Redesigning a minibinder against a Eubacteriales HPr domain-containing protein

The binder covers a largely hydrophobic surface on an HPr domain-containing protein from Eubacteriales: a strand edge, a helix bearing tyrosines and small nonpolar residues, and the neighbouring loops. The binder itself has 73 residues and three helices. All structures and outcomes here are computed predictions, not measurements.

Target sequence: MITKKMFSTINEIQQIQRLASVCPEPVGIHSEDGSIIIDAKSYIGMYAIDFRRPVCIVTESKEFHEAIRDIGKTITD

Starting binder: NGEDEEEDERYFRRLFRLLLRGPSPVRVRMPGASEAEKRRELAEVIERAARNMVRFMPRREARRIIRELEAAQ

In silico complex, binder last:
């Protein structure tokens, strides 16, 4: 299951990381072209986010996708 | 000031590079790419992460993390 997001602030990224840290499933953040995969549970790793480009949130957890619904801007194209 | 930010960026670059040697928070996935291409991509990630840490991480938080990593050595 994949949700595409545009994040504009570090606070949004920090919210994602906090939710990921309590999620029992793996949570990955993939660059738009898929070449970079960031572990969303990693506090330091989240600083690798490129705020100029959309990213894909990749996880099997439906609960996680629902929890982040209002964090960042969901891209639906 | 600018001098402090340059030194901090250099430190964060080294820190992030060390984190990549353990259980890495970041993976590069470029099937068919040369080792040089993958290394360039990873270097860009390290530079971006370091820049973001200098710009966005509170100084007190950064110093705490640095201290903890140094203690773990």
């Amino acid at each position: 299951m994949i949700t595409k997001k545009m994040f504009s602030t570090i606070n949004e990224i920090q919210q994602i990381q906090r939710l990921a840290s309590v999620c029992p499933e793996p949570v990955g953040i993939h660059s738009e072209d898929g070449s970079i995969i960031i572990d969303a549970k990693s506090y330091i790793g989240m600083y690798a986010i490129d705020f100029r480009r959309p990213v894909c949130i990749v996880t099997e957890s439906k609960e996680f996708h629902e929890a982040i619904r209002d964090i960042g801007k969901t891209i639906t194209d | 000031n600018g001098e402090d930010e340059e030194e901090d960026e250099r430190y964060f670059r080294r820190l992030f590079r060390l984190l990549l040697r353990g259980p890495s928070p970041v993976r590069v996935r470029m099937p068919g790419a040369s080792e040089a291409e993958k290394r360039r991509e990873l270097a860009e990630v390290i530079e971006r992460a370091a820049r973001n840490m200098v710009r966005f991480m509170p100084r007190r938080e950064a110093r705490r993390i640095i201290r903890e990593l140094e203690a773990a050595q």

Each design is made from the best design so far and compared with it. Its changes carry forward only where stated.

Binder Arg48 touches target Asp50 and hydrogen-bonds to the backbone of target Ala48. What does R48M do?

Result: The design scores about level with the start. Methionine loses the hydrogen bond but still meets Asp50, suggesting that this bond is dispensable.

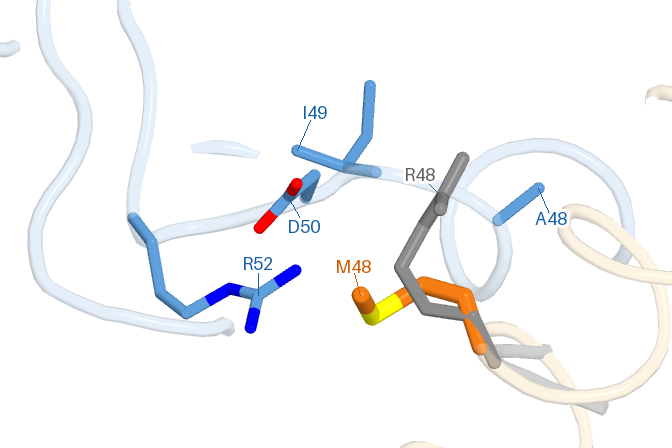
R48M beside target Ala48, Ile49, Asp50 and Arg52, with the old side chain gray, the new one orange and target residues blue. Throughout, dashed lines are the polar contacts of just the one model drawn; the text counts only contacts that most of the models share.

What if R48A shortens that same arginine while L19R replaces a leucine resting on target Ile44?

Result: The modelled interaction gets weaker. Binder Arg19 finds no lasting partner, binder Ala48 only grazes target Tyr47, and contacts with target Phe51 disappear. Lost packing at either position could be responsible.

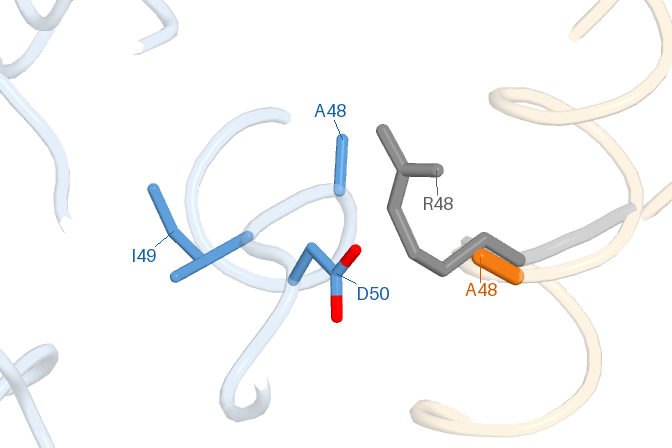
R48A beside target Ala48, Ile49 and Asp50.

Binder Met30, in a loop, touches target Ser35, and Phe56, in the second helix, meets target Ile10 and Phe51. How do M30T and F56I fare?

Result: They score far below the start. Threonine hardly reaches Ser35, and isoleucine trades Phe51 for target Tyr47. The shorter, branched side chains may cover this surface less well.

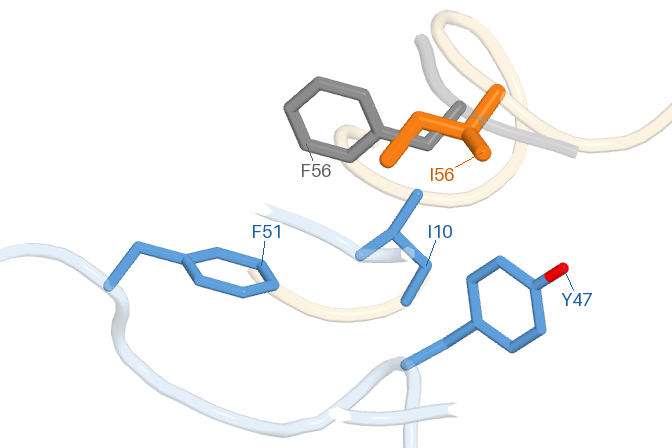
F56I with target Ile10, Tyr47 and Phe51.

Binder loop residue Pro25 lies against target Gly45 and shares a backbone hydrogen bond with target Asp39. What follows from P25Y?

Result: The modelled interaction gets stronger, and P25Y is kept. Tyrosine retains the bond and lies against target Ser42 and Ile44, which may outweigh contacts lost elsewhere, including those to target Phe51.

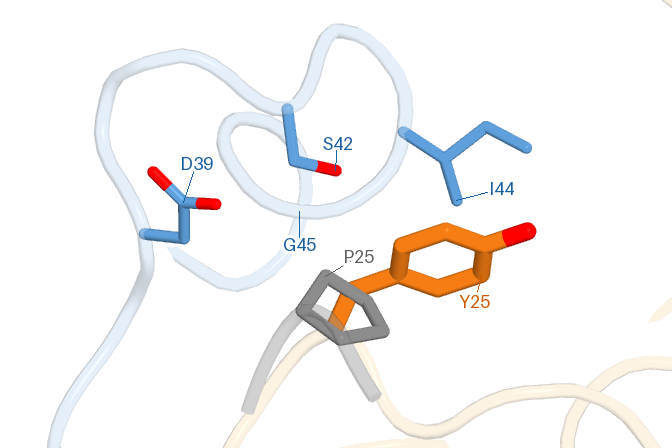
P25Y with target Asp39, Ser42, Ile44 and Gly45.

Glu41 and Val45, in the binder's second helix, both touch target Ile36. What happens with E41A and V45A?

Result: This design scores above the P25Y design, and both changes carry forward. Ala45 still meets Ile36, while Ala41 only brushes it. Binder Val26, Arg48 and Ala49 gain contacts, so smaller side chains may let the helix settle closer.

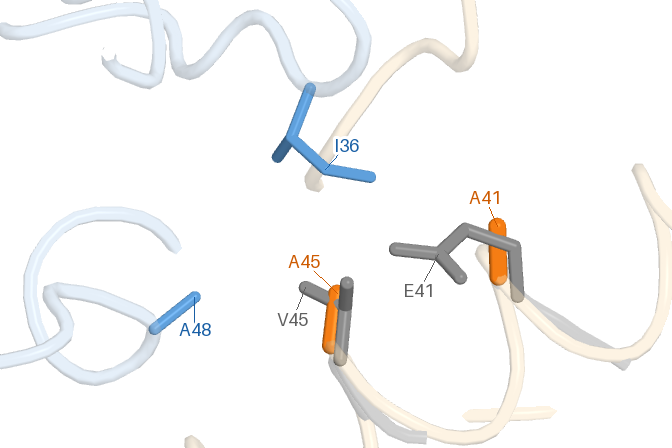
V45A and E41A with target Ile36 and Ala48.

Binder Phe56 now rests only on target Ile10. Does F56Y matter?

Result: The modelled interaction is essentially unchanged, so phenylalanine stays. Tyrosine reaches target Phe51 as well as Ile10, without evident benefit.

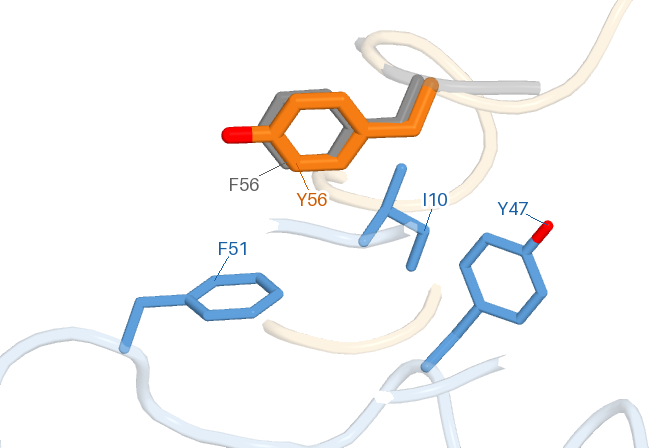
F56Y with target Ile10, Tyr47 and Phe51.

Binder Val26 touches target Ile36, Arg48 meets target Ala48 and Asp50, and Glu61 hydrogen-bonds to target Tyr43. What do V26Y, R48V and E61S do together?

Result: The modelled interaction gets much weaker. Tyr26 contacts target Ala48 instead, and Val48 retains only Asp50. Target Tyr43 loses its contacts with binder positions 57 and 61, a plausible cost, though no change is isolated.

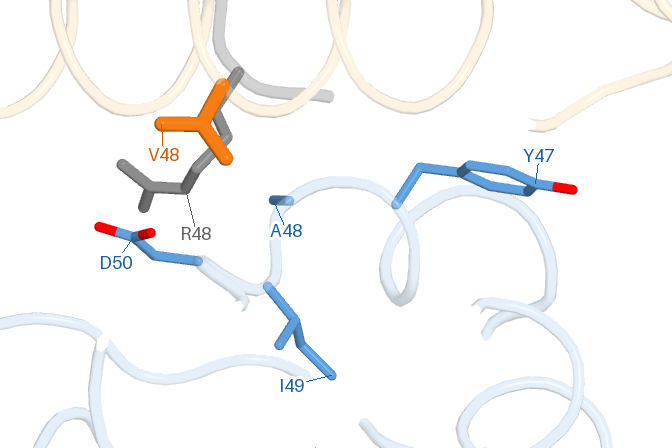
R48V with target Tyr47, Ala48, Ile49 and Asp50.

From the second helix, binder Asn52 hydrogen-bonds to the backbone of target Tyr47 and Ile49. How does N52Y fare?

Result: It scores far below the best design so far. Tyrosine leans on target Arg52, both bonds vanish, and other binder positions lose contacts. Asparagine's small amide probably fits the target backbone in a way a bulky ring cannot.

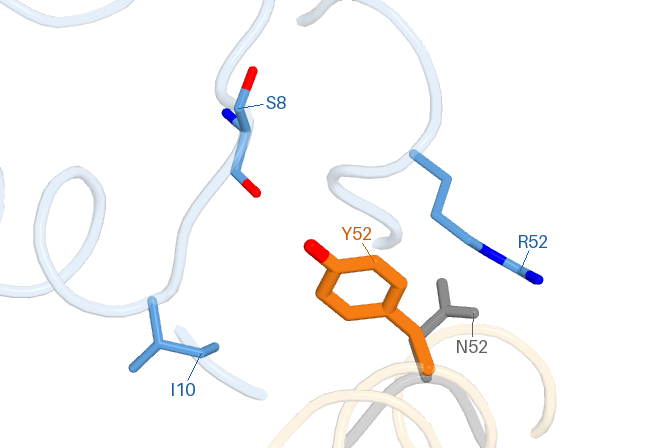
N52Y with target Ser8, Ile10 and Arg52, the old binder laid onto the new pose.

Binder Leu19 grazes target Ile44, Arg29 touches target Ile37 and pairs with the Ser35 backbone, and Met57 covers target Tyr43 and Tyr47. What comes of L19S, R29Y and M57W?

Result: A much weaker modelled interaction follows. Ser19 has no stable contact, Tyr29 keeps arginine's partners, and Trp57 adds target Gln14 and a hydrogen bond to Tyr47. However, binder Asn52 loses its bond to target Ile49, and Ala45 leaves target Ile36, hinting that the second helix is disturbed.

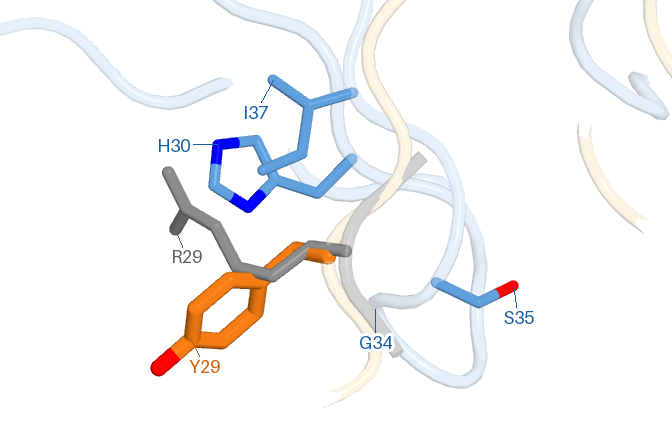
R29Y with target His30, Gly34, Ser35 and Ile37.

Binder Arg27 lies against target Ile37 and pairs with its backbone, while Arg48 and Asn52 bond to the target backbone from Tyr47 to Ile49. What about R27T, R48F and N52I?

Result: The design scores far below the best so far. Thr27 keeps only the backbone pairing. Phe48 touches target Ile49 and Asp50, and Ile52 touches Tyr47, but neither side chain can hydrogen-bond. Given N52Y, losing the asparagine probably contributes.

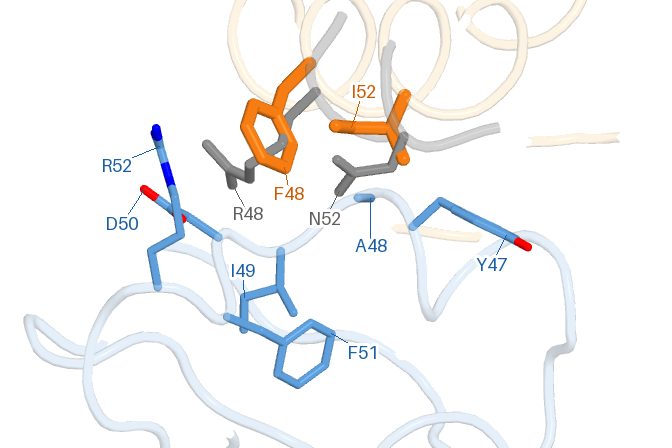
R48F and N52I with target Tyr47, Ala48, Ile49, Asp50, Phe51 and Arg52.

Binder Val28 skims target Ser35 and Ile36, and Ala45 sits against Ile36. What is the effect of V28L with A45D?

Result: The pair scores far below the best design so far, and the binder cannot be placed reliably. Burying aspartate's charge against isoleucine may be costly, but the leucine could also interfere.

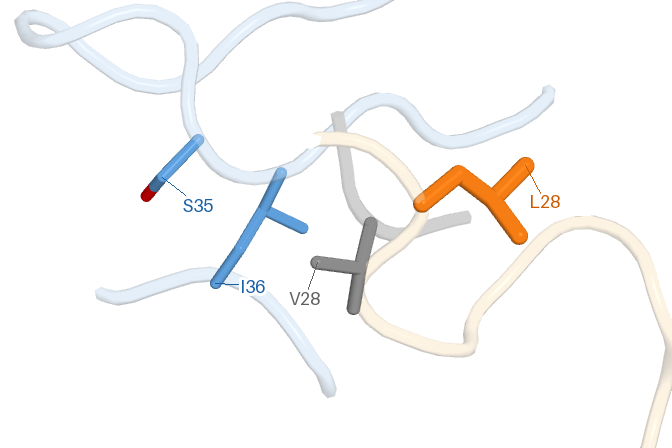
V28L with target Ser35 and Ile36.

Binder Arg27 meets target Ile37, and Ile65, in the third helix, meets target Tyr43 and Ile44. How do R27F and I65F compare?

Result: The modelled interaction weakens greatly. Phe27 preserves arginine's contacts, Phe65 keeps only Ile44, and binder Val26 and Ala45 leave target Ile36. The rings may hinder close seating.

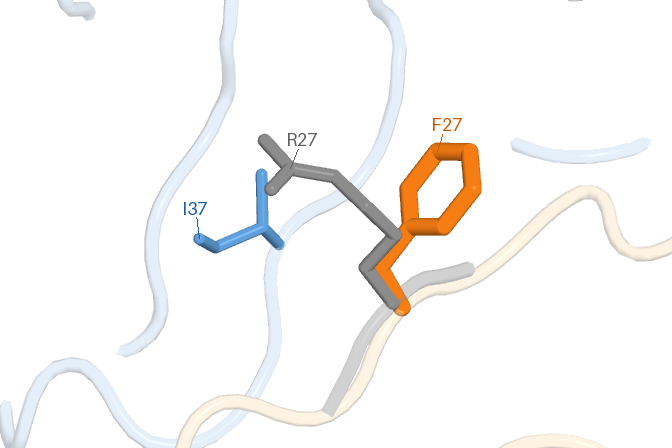
R27F with target Ile37.

Along the binder's second helix, Ala45 touches target Ile36, Ala49 touches target Tyr47 and Ala48, and Phe56 touches target Ile10. What do A45L, A49R and F56Q bring?

Result: The combination scores far below the best design so far, and the binder shifts. Leu45 keeps Ile36, Arg49 bonds to the target Ala48 backbone and meets Asp50, and Gln56 moves to target Phe51. Larger residues in place of the alanines may push the helix aside.

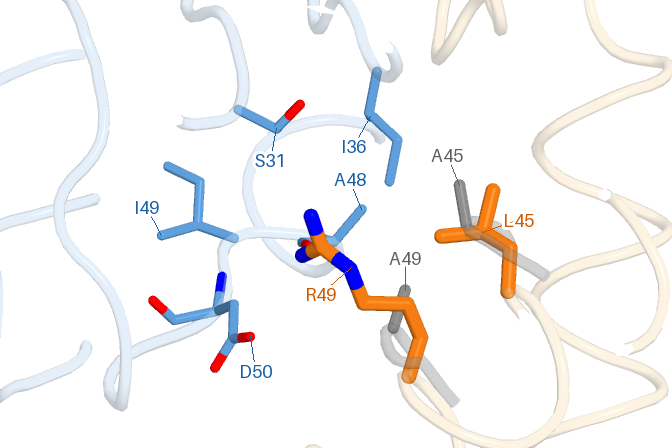
A49R and A45L with target Ser31, Ile36, Ala48, Ile49 and Asp50, the old binder laid onto the new pose.

Binder Tyr25 now touches target Ile44, Phe56 touches target Ile10, and Ile65 touches target Tyr43 and Ile44. What happens with Y25P, F56Y and I65V?

Result: The modelled interaction gets stronger, and all three are kept. The restored proline only brushes the target, Tyr56 adds target Phe51, and Val65 keeps Ile44, which binder Met53 now also reaches. F56Y alone was neutral, so repacking around Ile44 may help, though no single change can be credited.

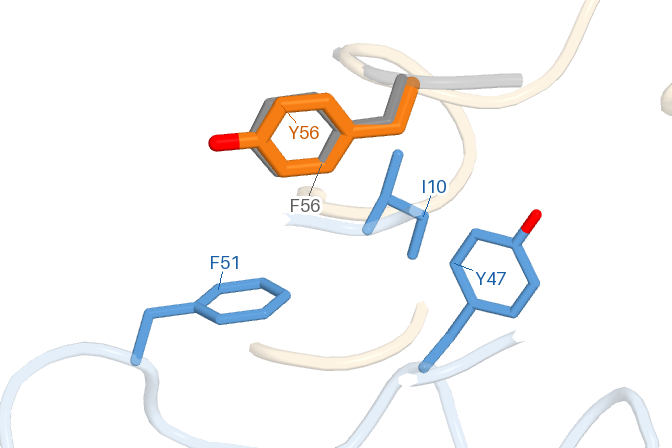
F56Y with target Ile10, Tyr47 and Phe51.

Binder Arg29 still pairs with the backbone of target Ser35 and touches Ile37. What does R29H do?

Result: It scores about the same and is not kept. Histidine preserves both contacts, as one might expect where the hydrogen bond comes from the main chain.

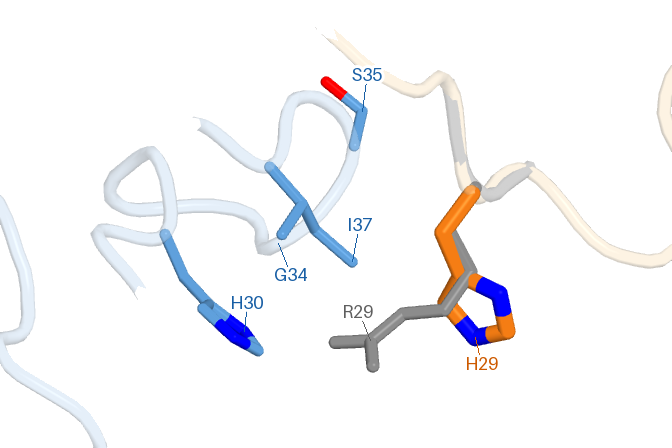
R29H with target His30, Gly34, Ser35 and Ile37.

And what does R29V do in that same position, beside target Ser35 and Ile37?

Result: The modelled interaction holds steady, and arginine stays. Valine keeps both contacts, although binder Ala45 leaves target Ile36. Side-chain identity seems to matter little among these three residues.

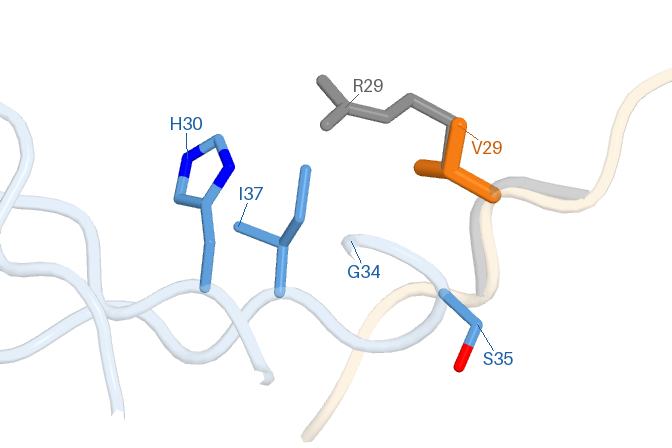
R29V with target His30, Gly34, Ser35 and Ile37.

Binder Arg27 lies on target Ile37, and Ala49 on target Tyr47 and Ala48. How do R27I and A49W fare?

Result: They score far below the best design so far. Ile27 keeps only its backbone bond. Trp49 touches target Ile44, Gly45, Tyr47 and Ala48 and bonds to the Ile44 backbone, yet binder Val26, Ala45 and Arg48 lose contacts. The large ring may act as a wedge.

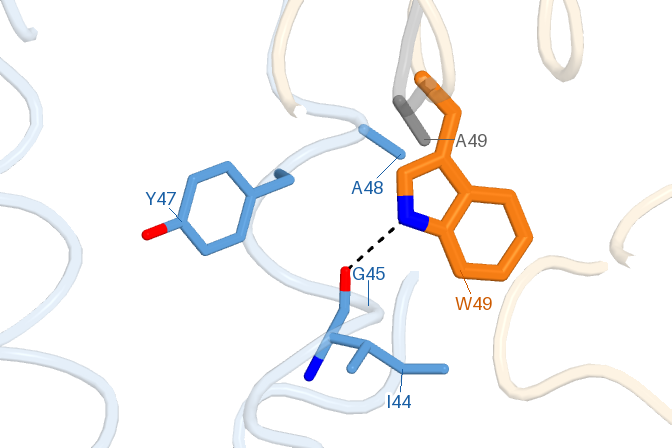
A49W with target Ile44, Gly45, Tyr47 and Ala48.

What if R27Q replaces the arginine against target Ile37 while A41I replaces an alanine that just reaches target Ile36?

Result: The modelled interaction gets much weaker. Gln27 retains only the backbone bond, and Ile41 meets Ile36 as binder Ala45 loses it. Either poorer coverage of Ile37 or crowding at Ile36 could explain this.

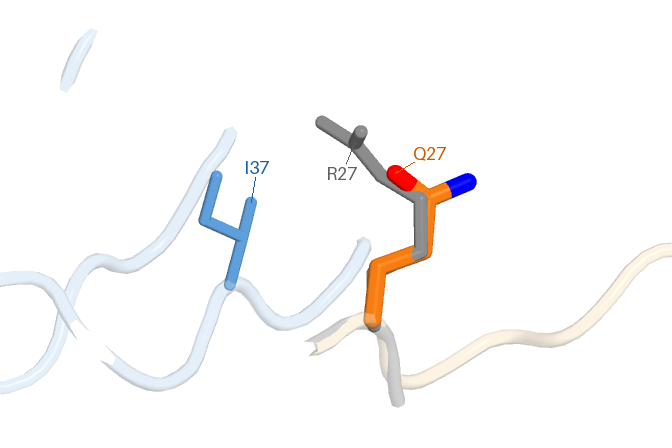
R27Q with target Ile37.

The best design overall carries E41A, V45A, F56Y and I65V, with proline restored at position 25. It scores far above the start, and its interface is predicted with confidence.

Final binder: NGEDEEEDERYFRRLFRLLLRGPSPVRVRMPGASEAEKRRALAEAIERAARNMVRYMPRREARRVIRELEAAQ

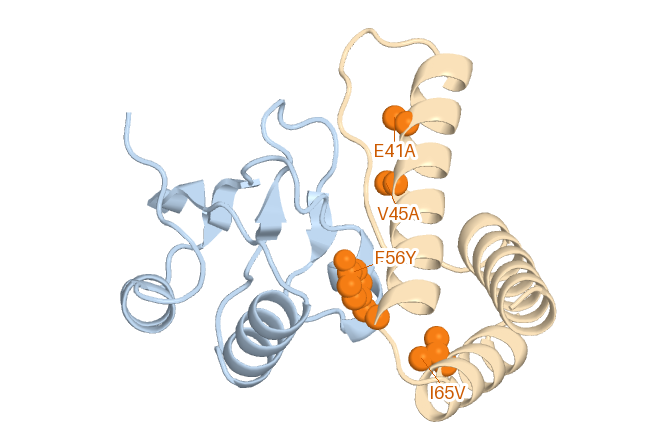
The final complex, with the target pale blue, the binder pale orange and side chains that differ from the start as orange spheres.

The predictions favor a binder that pairs a loop with the target's strand edge and seats a helix closely beside it. Binder positions 27 and 29 supply backbone bonds to target Ile37 and Ser35. Position 29 accepts arginine, histidine or valine. Arginine is the safer choice at 27, although it was only ever replaced alongside other changes.

On the binder's second helix, the clearest preference is for Asn52, whose amide bonds to the backbone of target Tyr47 and Ile49. Alanine appears to suit binder positions 41, 45 and 49, position 48 accepts arginine or methionine, and an aromatic ring at 56 covers target Ile10. Binder Met53, Met57 and Val65 provide nonpolar cover for target Tyr43, Ile44 and Tyr47, with Glu61 bonding to Tyr43. The predictions argue against replacing Asn52 and, less certainly because the changes came in groups, against bulk at binder positions 41, 45, 49 and 65 or charge at 45 and 49.